# An antibody Fv against a helix-turn-helix protein

The target is an HTH cro/C1-type domain-containing protein from Actinomycetota. Its binding site comprises helical surfaces and the loop between them.

Target sequence: MPKAIIRKPSESTMKRDVKNMRAVLAERLYDLRSANEFSQAFLAELAGVDRKTINRIENGHFSPALDTIVRLSVALGIAPSDLLKK

Starting Fv: VH: EVKLQQSGAELVKPGASVKLSCTASGFTITSHSIHWVKQRPGQGLEWIGRIYQKIGFLKYDPKFQGKATITVDMYSNIAYLRLTSLTSEDTAVYYCGRRDKDEGIDLWGAGTTVTVSS VL: DIELTQSPSSVPVTLGESVSISCRSSTSLNPSNDIAMLYWFLQRPGQSPQLLIYYASNRFSGVSDRFSGSGSGTDFTLRISRVEAGDFGVYYCLQSGSEPSTFGSGTKLEIK

Here is the predicted structure of the unmutated complex.
Amino acid sequence: MPKAIIRKPSESTMKRDVKNMRAVLAERLYDLRSANEFSQAFLAELAGVDRKTINRIENGHFSPALDTIVRLSVALGIAPSDLLKK
Amino acid sequence: EVKLQQSGAELVKPGASVKLSCTASGFTITSHSIHWVKQRPGQGLEWIGRIYQKIGFLKYDPKFQGKATITVDMYSNIAYLRLTSLTSEDTAVYYCGRRDKDEGIDLWGAGTTVTVSS
Amino acid sequence: DIELTQSPSSVPVTLGESVSISCRSSTSLNPSNDIAMLYWFLQRPGQSPQLLIYYASNRFSGVSDRFSGSGSGTDFTLRISRVEAGDFGVYYCLQSGSEPSTFGSGTKLEIK
Repeated sequence: MPKAIIRKPSESTMKRDVKNMRAVLAERLYDLRSANEFSQAFLAELAGVDRKTINRIENGHFSPALDTIVRLSVALGIAPSDLLKK
Repeated sequence: EVKLQQSGAELVKPGASVKLSCTASGFTITSHSIHWVKQRPGQGLEWIGRIYQKIGFLKYDPKFQGKATITVDMYSNIAYLRLTSLTSEDTAVYYCGRRDKDEGIDLWGAGTTVTVSS
Repeated sequence: DIELTQSPSSVPVTLGESVSISCRSSTSLNPSNDIAMLYWFLQRPGQSPQLLIYYASNRFSGVSDRFSGSGSGTDFTLRISRVEAGDFGVYYCLQSGSEPSTFGSGTKLEIK
């Protein structure tokens, strides 16, 4: 009996899952920032990131570097995983 | 039309409790920060606390811990302020306000007057 | 808690004059940037507060350009040019950069 074969995911599946994760991050960042009552500019300054980066993330069309996710999580007082889960 | 509708005036006895309502129209109350503010007769504004119900974020001024309880009913789109153990110091107008995400508290209710008298 | 001290507590003003209202914070509201979570409100007699200025210097939508906010750190100013009848009432500053959020003591603008 052969072992389970690791399937190569289709490019369309990869693109869809990336898009879905961007949407999760966008919603989580917006909600966590809004609950803290931070403007995009204030959070950017607190986290040491560019304000444009926060705007791009919240529009749902940007994949930030890992360092950016960590900086935002520290500024918001949360674990980085809280930005990536529903 | 976007608005906050506050409940009517309350006349209550010392030691009682009261629950004030703030009904949102034209927006979903759970997806905004809702603030409560106190103003005693002839006095300034005093921040009580705020709630962002969608993620369960709740904060009070320590002076109001144990006095005030802020809740939201997401099904009715209403925020509540409950005040307990009422004294004459609780006689005031109580405002609710919605914070826009990038601007301050830009939408206010008309206020609810609470009068505590023996 | 951050204290906001407003001065003057009251100022009589003639229509058409300009006036400045001060809000001083017990600690810096923007220690590393130009962005302070400092807001200005007007409360007319018998009315709820209305937002005028957010982040120290940005006018809220629909607010007359006769209102301008300035300042940073611990010192903030609201300037009202060409005062009109609708400008009379009590002005409050609010900080929300550190919770609990706190209002200033208020400045009453009244007819001279």

At the outset, the heavy chain meets the target helix bearing D31 and A35, along with loop residue E37, while the light chain lies against target F38 to E45. Numbering is sequential along each chain. All structures and binding outcomes here are computed, not measured. Each trial is compared with the reference, the best design so far.

## 1. Light-chain Y55S

The light-chain Y55S variant looks like a better binder than the starting design in the prediction, and becomes the reference. The tyrosine in CDR-L2 rests against target S39. Serine makes no lasting contact, but light-chain M37 now reaches S39, which may compensate.

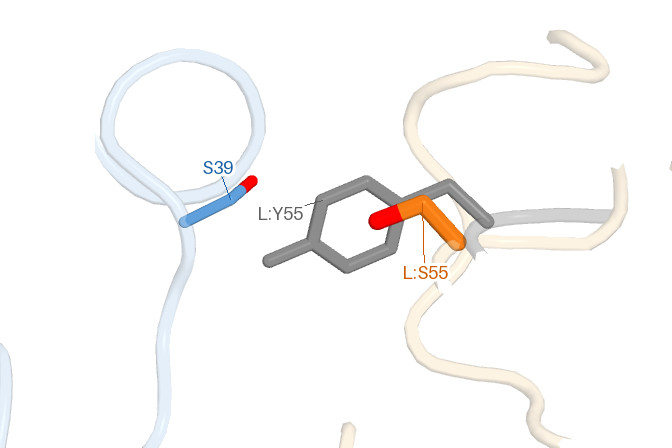
Light-chain Y55S beside target S39, with the old side chain gray, the new one orange and the target blue. Throughout, dashed lines are the polar contacts of just the one model drawn; the text goes by what most predictions agree on, which may be fewer bonds.

## 2. Heavy-chain Y52E + R99A, light-chain N30T

There is reason to expect that heavy-chain Y52E + R99A with light-chain N30T makes binding much weaker. No reliable pose emerges. In the reference, heavy-chain Y52 hydrogen-bonds to target D31, heavy-chain R99 forms a salt bridge with target E37, and light-chain N30 grazes target E45. Adding negative charge and removing positive charge near these acids plausibly hurts, though no substitution is isolated.

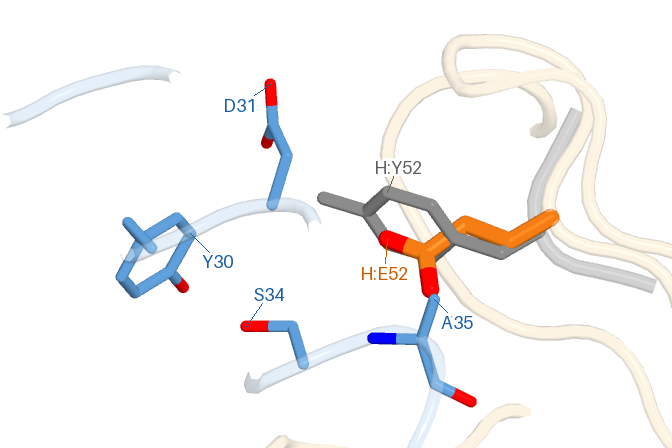
Heavy-chain Y52E laid onto the earlier pose, near target D31, S34 and A35.

## 3. Heavy-chain Y52F + K54R

For heavy-chain Y52F + K54R, predicted binding is far weaker than that of the reference. The variant cannot be placed with confidence. Phenylalanine lacks the hydroxyl with which tyrosine can bond to target D31. Arginine keeps the charge of heavy-chain K54, but its bulk may disturb that residue's salt bridges with target E27 and D31. Either CDR-H2 change could be responsible.

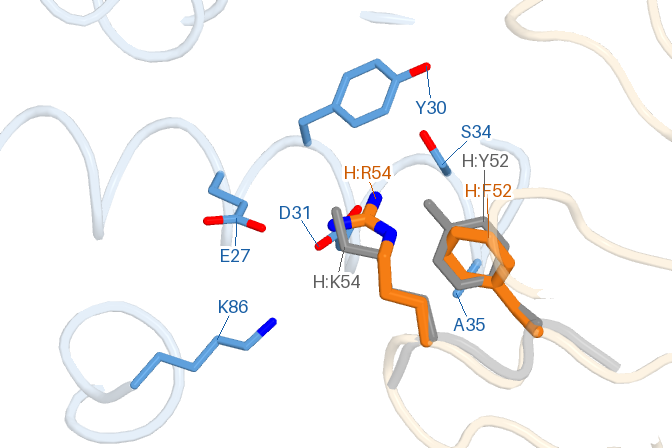
Heavy-chain Y52F + K54R laid onto the earlier pose, near target E27, D31 and A35.

## 4. Light-chain P31H + D34W

In this model, light-chain P31H + D34W appears to leave the Fv worse at binding. The CDR-L1 proline sits against target E45, whereas histidine only brushes F42 and E45. Light-chain position 34 has no stable contact before or after, and light-chain M37 loses target S39. Looser packing may explain the decline.

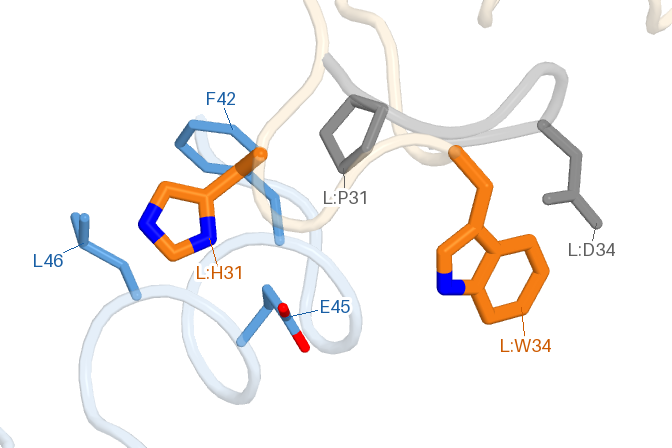
Light-chain P31H + D34W near target F42, E45 and L46, with the old binder laid onto the new pose.

## 5. Light-chain S96N

Under light-chain S96N, predicted affinity hardly moves, and the reference stands. The CDR-L3 serine skims target N36 and E37; the longer asparagine hydrogen-bonds to E37. Meanwhile, light-chain I35 gains target E45 and light-chain M37 loses target S39. A new hydrogen bond need not bring a net gain.

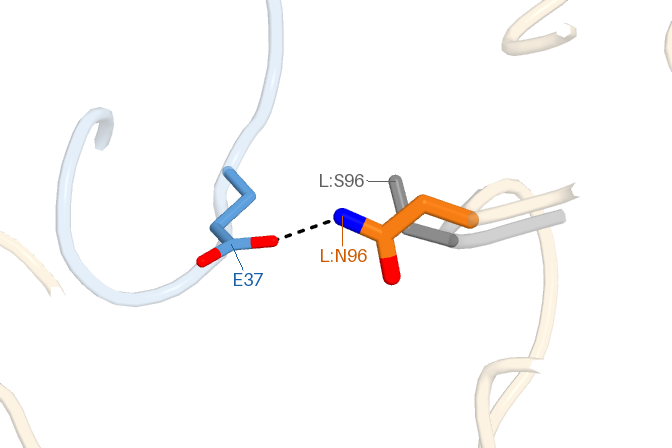
Light-chain S96N beside target E37.

## 6. Light-chain M37L

The light-chain M37L variant looks like a better binder in the model, and is carried forward. Methionine in CDR-L1 touches target F38, S39 and F42; leucine keeps only the aromatic partners. The salt bridge from heavy-chain R99 to target E37 also lapses. The less flexible leucine may fit the phenylalanines at a lower cost in conformational freedom.

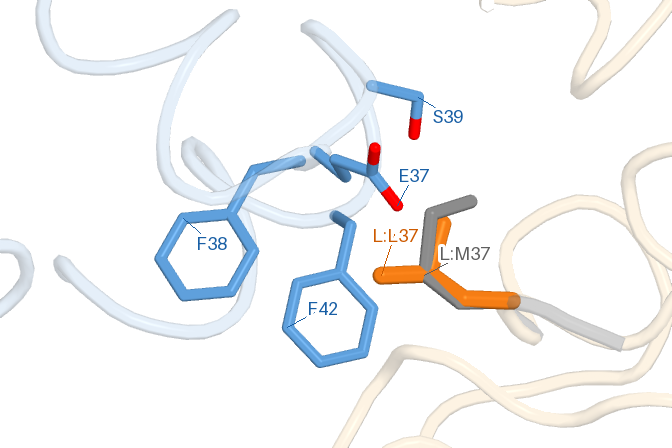
Light-chain M37L against target F38, S39 and F42.

## 7. Heavy-chain I55G

Heavy-chain I55G is expected to make binding much weaker. The CDR-H2 isoleucine covers target D31, L32 and A35, and the variant has no dependable pose. Glycine probably both forfeits this packing and loosens the loop.

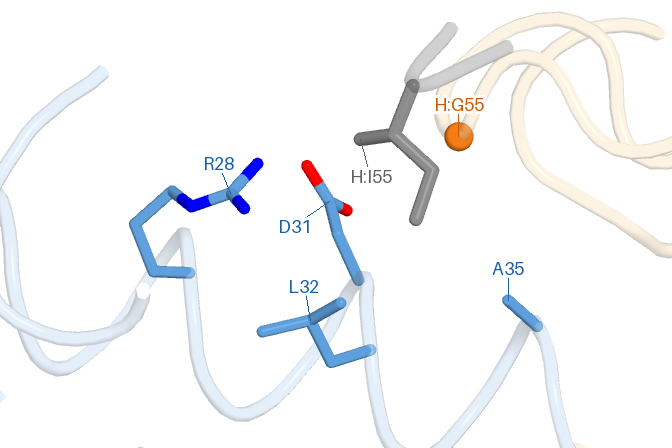
Heavy-chain I55G near target D31, L32 and A35.

## 8. Heavy-chain I55E + D102V, light-chain D34N

With heavy-chain I55E + D102V and light-chain D34N, computed binding is far weaker than that of the reference. The pose is uncertain, so only the old contacts offer clues. Glutamate would bring negative charge beside target D31 and nonpolar L32. Valine cannot replace the salt bridge from heavy-chain D102 to target R33. Light-chain D34 has no lasting contact to lose. The individual effects remain unresolved.

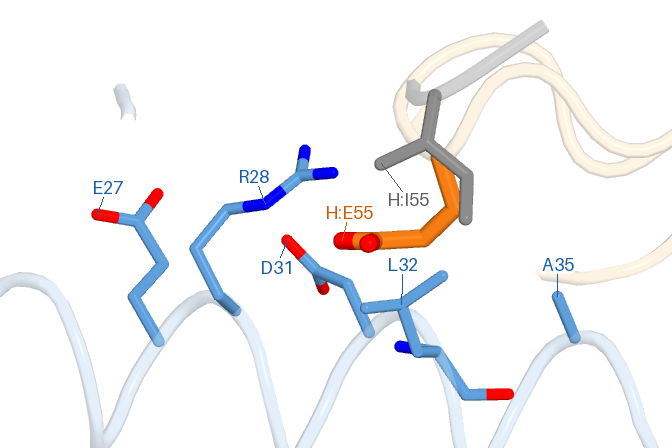
Heavy-chain I55E laid onto the earlier pose, near target D31, L32 and A35.

## 9. Light-chain L37F

In this model, light-chain L37F appears to leave the Fv much worse at binding. Leucine nestles against target F38 and F42, while phenylalanine yields no trustworthy pose. Its rigid ring is probably too large for the space.

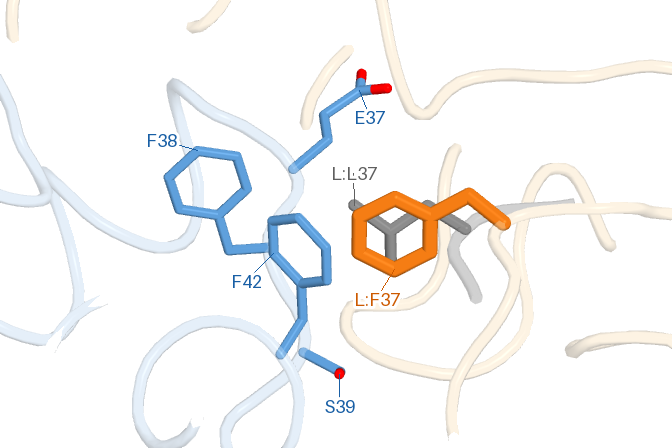
Light-chain L37F beside target F38 and F42.

## 10. Light-chain L37V

Under light-chain L37V, predicted affinity falls sharply. Valine retains target F42 but loses F38, suggesting that it is too short. Light-chain P31 also loses target E45, and light-chain E99 comes near the like-charged target E37. The returning salt bridge between heavy-chain R99 and E37 does not make up the difference.

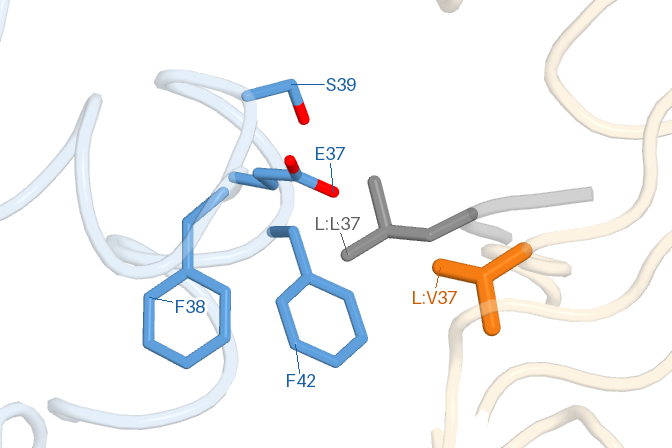
Light-chain L37V beside target F38 and F42.

## 11. Heavy-chain S33N, light-chain N33F

The heavy-chain S33N + light-chain N33F variant looks like a better binder in the prediction, and becomes the reference. The CDR-H1 serine hydrogen-bonds to target E37. Asparagine keeps that bond, lies against E37 and bonds to the backbone of target S34 and A35. Heavy-chain R99 regains its salt bridge too. Light-chain position 33 makes no persistent contact in either form, so the contacts point toward the asparagine, but the trial cannot assign credit.

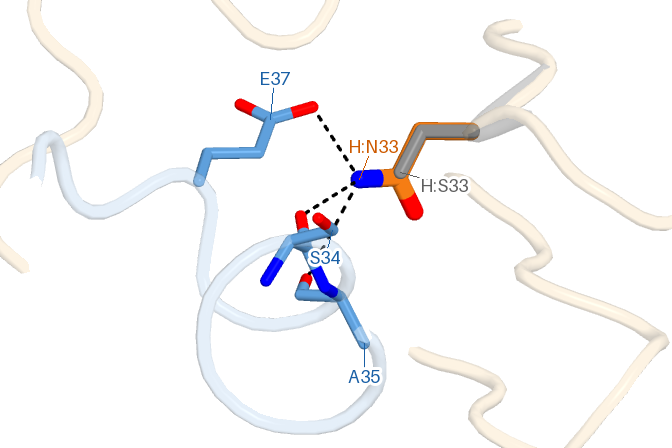
Heavy-chain S33N beside target S34, A35 and E37.

## 12. Light-chain L29S + S55Y + S96N

There is reason to expect that light-chain L29S + S55Y + S96N makes binding stronger, and all three are kept. The restored tyrosine meets target S39, the asparagine hydrogen-bonds to target E37, and light-chain position 29 has no stable contact either way. Yet S96N alone is neutral in trial 5, and removing the tyrosine helps in trial 1. The contacts do not settle whether context or an indirect effect of L29S explains the gain.

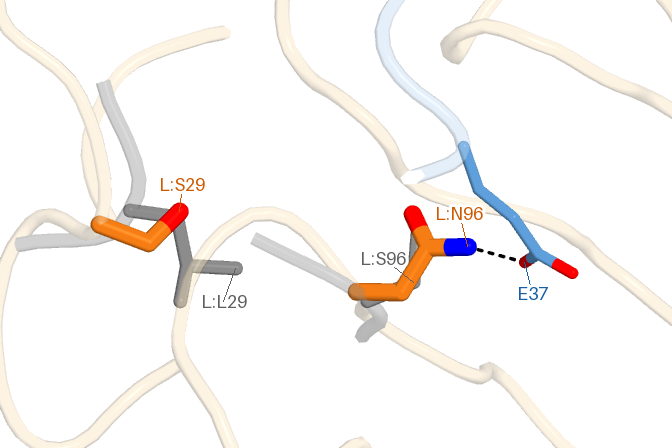
Light-chain S96N + L29S, with target E37.

## 13. Heavy-chain K101F, light-chain G97N

For heavy-chain K101F + light-chain G97N, modelled binding is far weaker than that of the reference. The CDR-H3 lysine grazes target Y30, whereas phenylalanine lies across Y30, R33 and S34. Light-chain position 97 only brushes target F42 in both forms. However, heavy-chain N33 loses its bonds to target A35 and E37, and light-chain I35 loses target A41. These losses may outweigh the added packing.

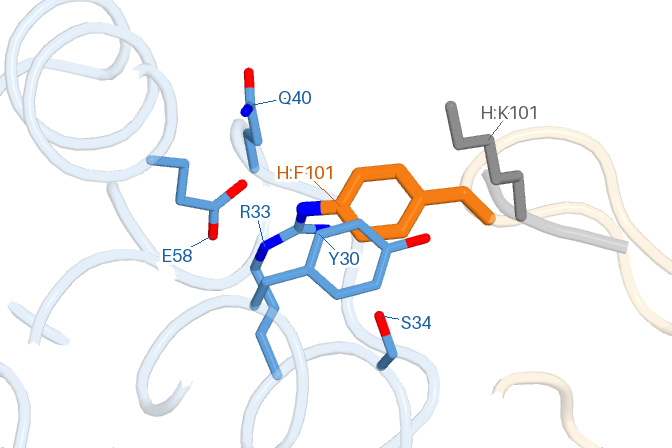
Heavy-chain K101F near target Y30, R33 and S34.

## 14. Heavy-chain Y52L

In this model, heavy-chain Y52L appears to leave the Fv worse at binding. Tyrosine bonds to target D31 and covers D31, S34 and A35; leucine reaches only A35. Heavy-chain N33 and I55 lose their hold on A35, although heavy-chain R50 gains a salt bridge with target E37. A hydrophobic side chain alone seems insufficient here.

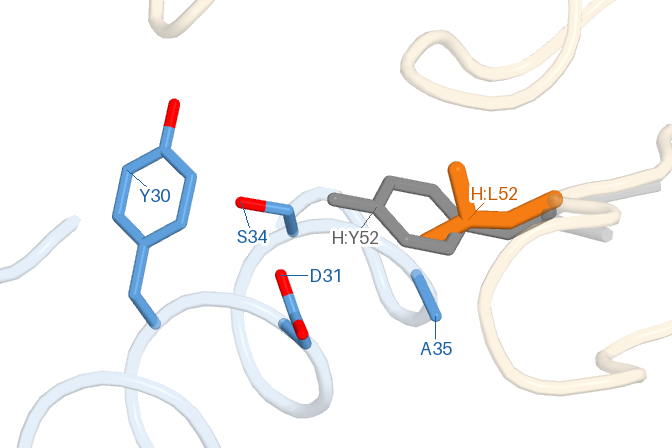
Heavy-chain Y52L near target D31, S34 and A35.

## 15. Heavy-chain F57N + D102G, light-chain S32R

Under heavy-chain F57N + D102G with light-chain S32R, predicted affinity drops steeply. The CDR-H2 asparagine keeps target A35 but loses N36, glycine removes the salt bridge to target R33, and arginine gives up a faint contact with target E45. New bonds from heavy-chain R99 and light-chain Y55 to the target backbone do not compensate. The lost salt bridge is a plausible but unisolated cause.

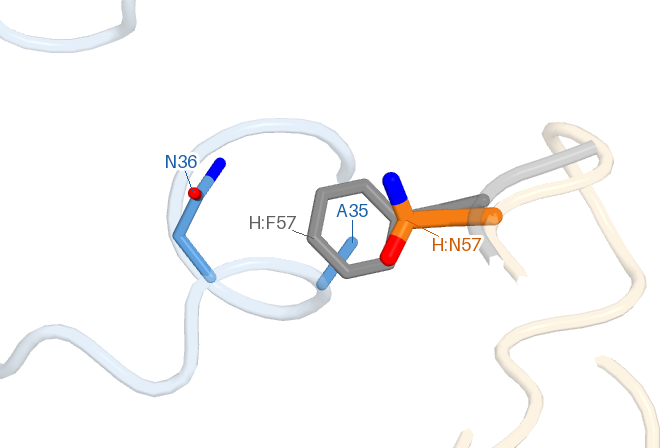
Heavy-chain F57N beside target A35 and N36.

## 16. Heavy-chain Y52F, light-chain N30Y + I35Y

The variant with heavy-chain Y52F and light-chain N30Y + I35Y looks like a worse binder in the model. Phenylalanine loses the bond to target D31 and the packing against S34. In CDR-L1, N30Y gives up target F42, while I35Y keeps target A41 but loses F42 and E45. Heavy-chain N33 also loses its bond to target A35. Any of these losses could contribute.

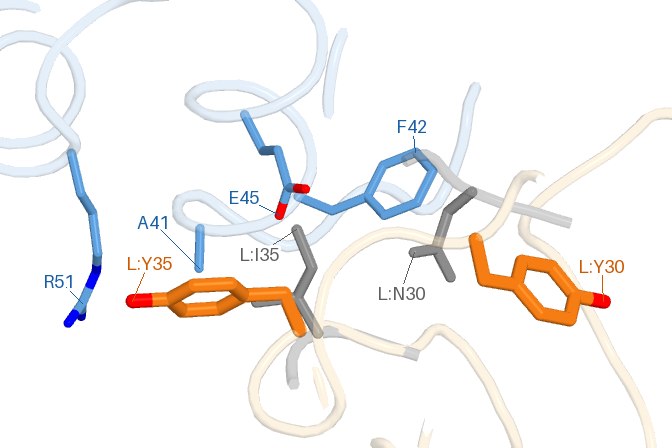
Light-chain I35Y + N30Y near target A41, F42 and E45.

## 17. Heavy-chain K101E

Heavy-chain K101E is expected to make binding weaker. Glutamate turns a glancing contact with target Y30 into packing and a hydrogen bond, but heavy-chain N33 again loses the backbone of target A35. As in trial 13, closer contact here may disturb the neighbouring fit, or the lost positive charge may matter.

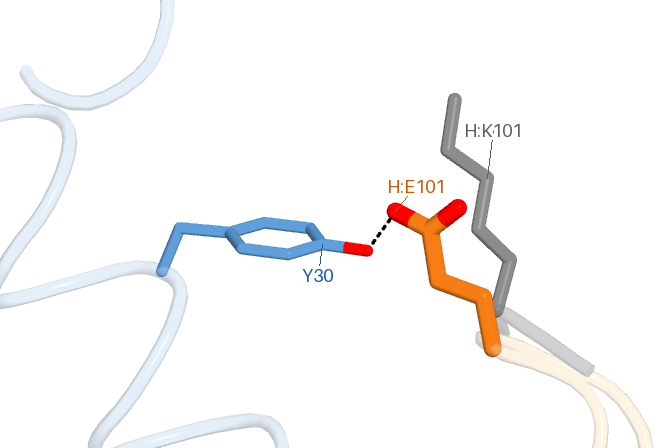
Heavy-chain K101E beside target Y30.

## What the target wants

The best design comes from trial 12 and is predicted to bind far better than the start, with a confidently modelled interface. It carries heavy-chain S33N and light-chain L29S + N33F + M37L + S96N.

Final Fv: VH: EVKLQQSGAELVKPGASVKLSCTASGFTITSHNIHWVKQRPGQGLEWIGRIYQKIGFLKYDPKFQGKATITVDMYSNIAYLRLTSLTSEDTAVYYCGRRDKDEGIDLWGAGTTVTVSS VL: DIELTQSPSSVPVTLGESVSISCRSSTSSNPSFDIALLYWFLQRPGQSPQLLIYYASNRFSGVSDRFSGSGSGTDFTLRISRVEAGDFGVYYCLQNGSEPSTFGSGTKLEIK

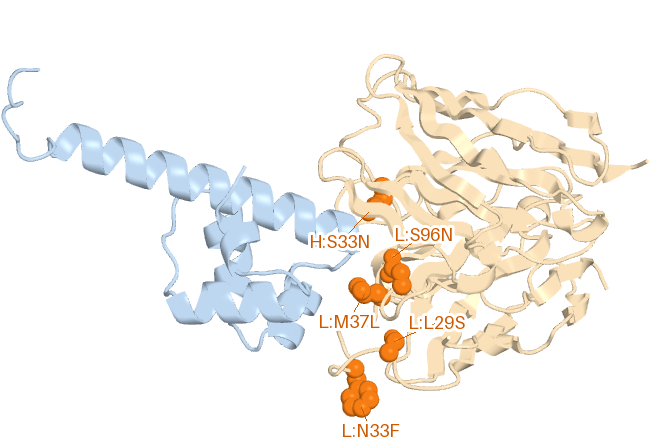
The final complex, with the target pale blue, the binder pale orange and side chains that differ from the start as orange spheres.

The predictions favor a polar enclosure for target E37, built from hydrogen-bonding heavy-chain N33 and H35, light-chain N96 and positively charged heavy-chain R99. Along the preceding target helix, they favor heavy-chain Y52 for both its ring and its bond to D31, with nonpolar heavy-chain I55 and F57 over A35. Charges are matched by heavy-chain K54 at target E27 and D31, and by heavy-chain D102 at target R33.

At target F38 and F42, the preference is for a closely sized aliphatic side chain. Leucine at light-chain position 37 outperforms methionine, and valine and phenylalanine fall far short of it. Light-chain I35 extends this packing to target A41 and E45.

The predictions disfavor acids near target D31, removal of the side chain at heavy-chain position 55, and replacement of heavy-chain K101 to gain contact with target Y30. An added contact appears to be worth little when it costs the hydrogen bonds and packing already in place.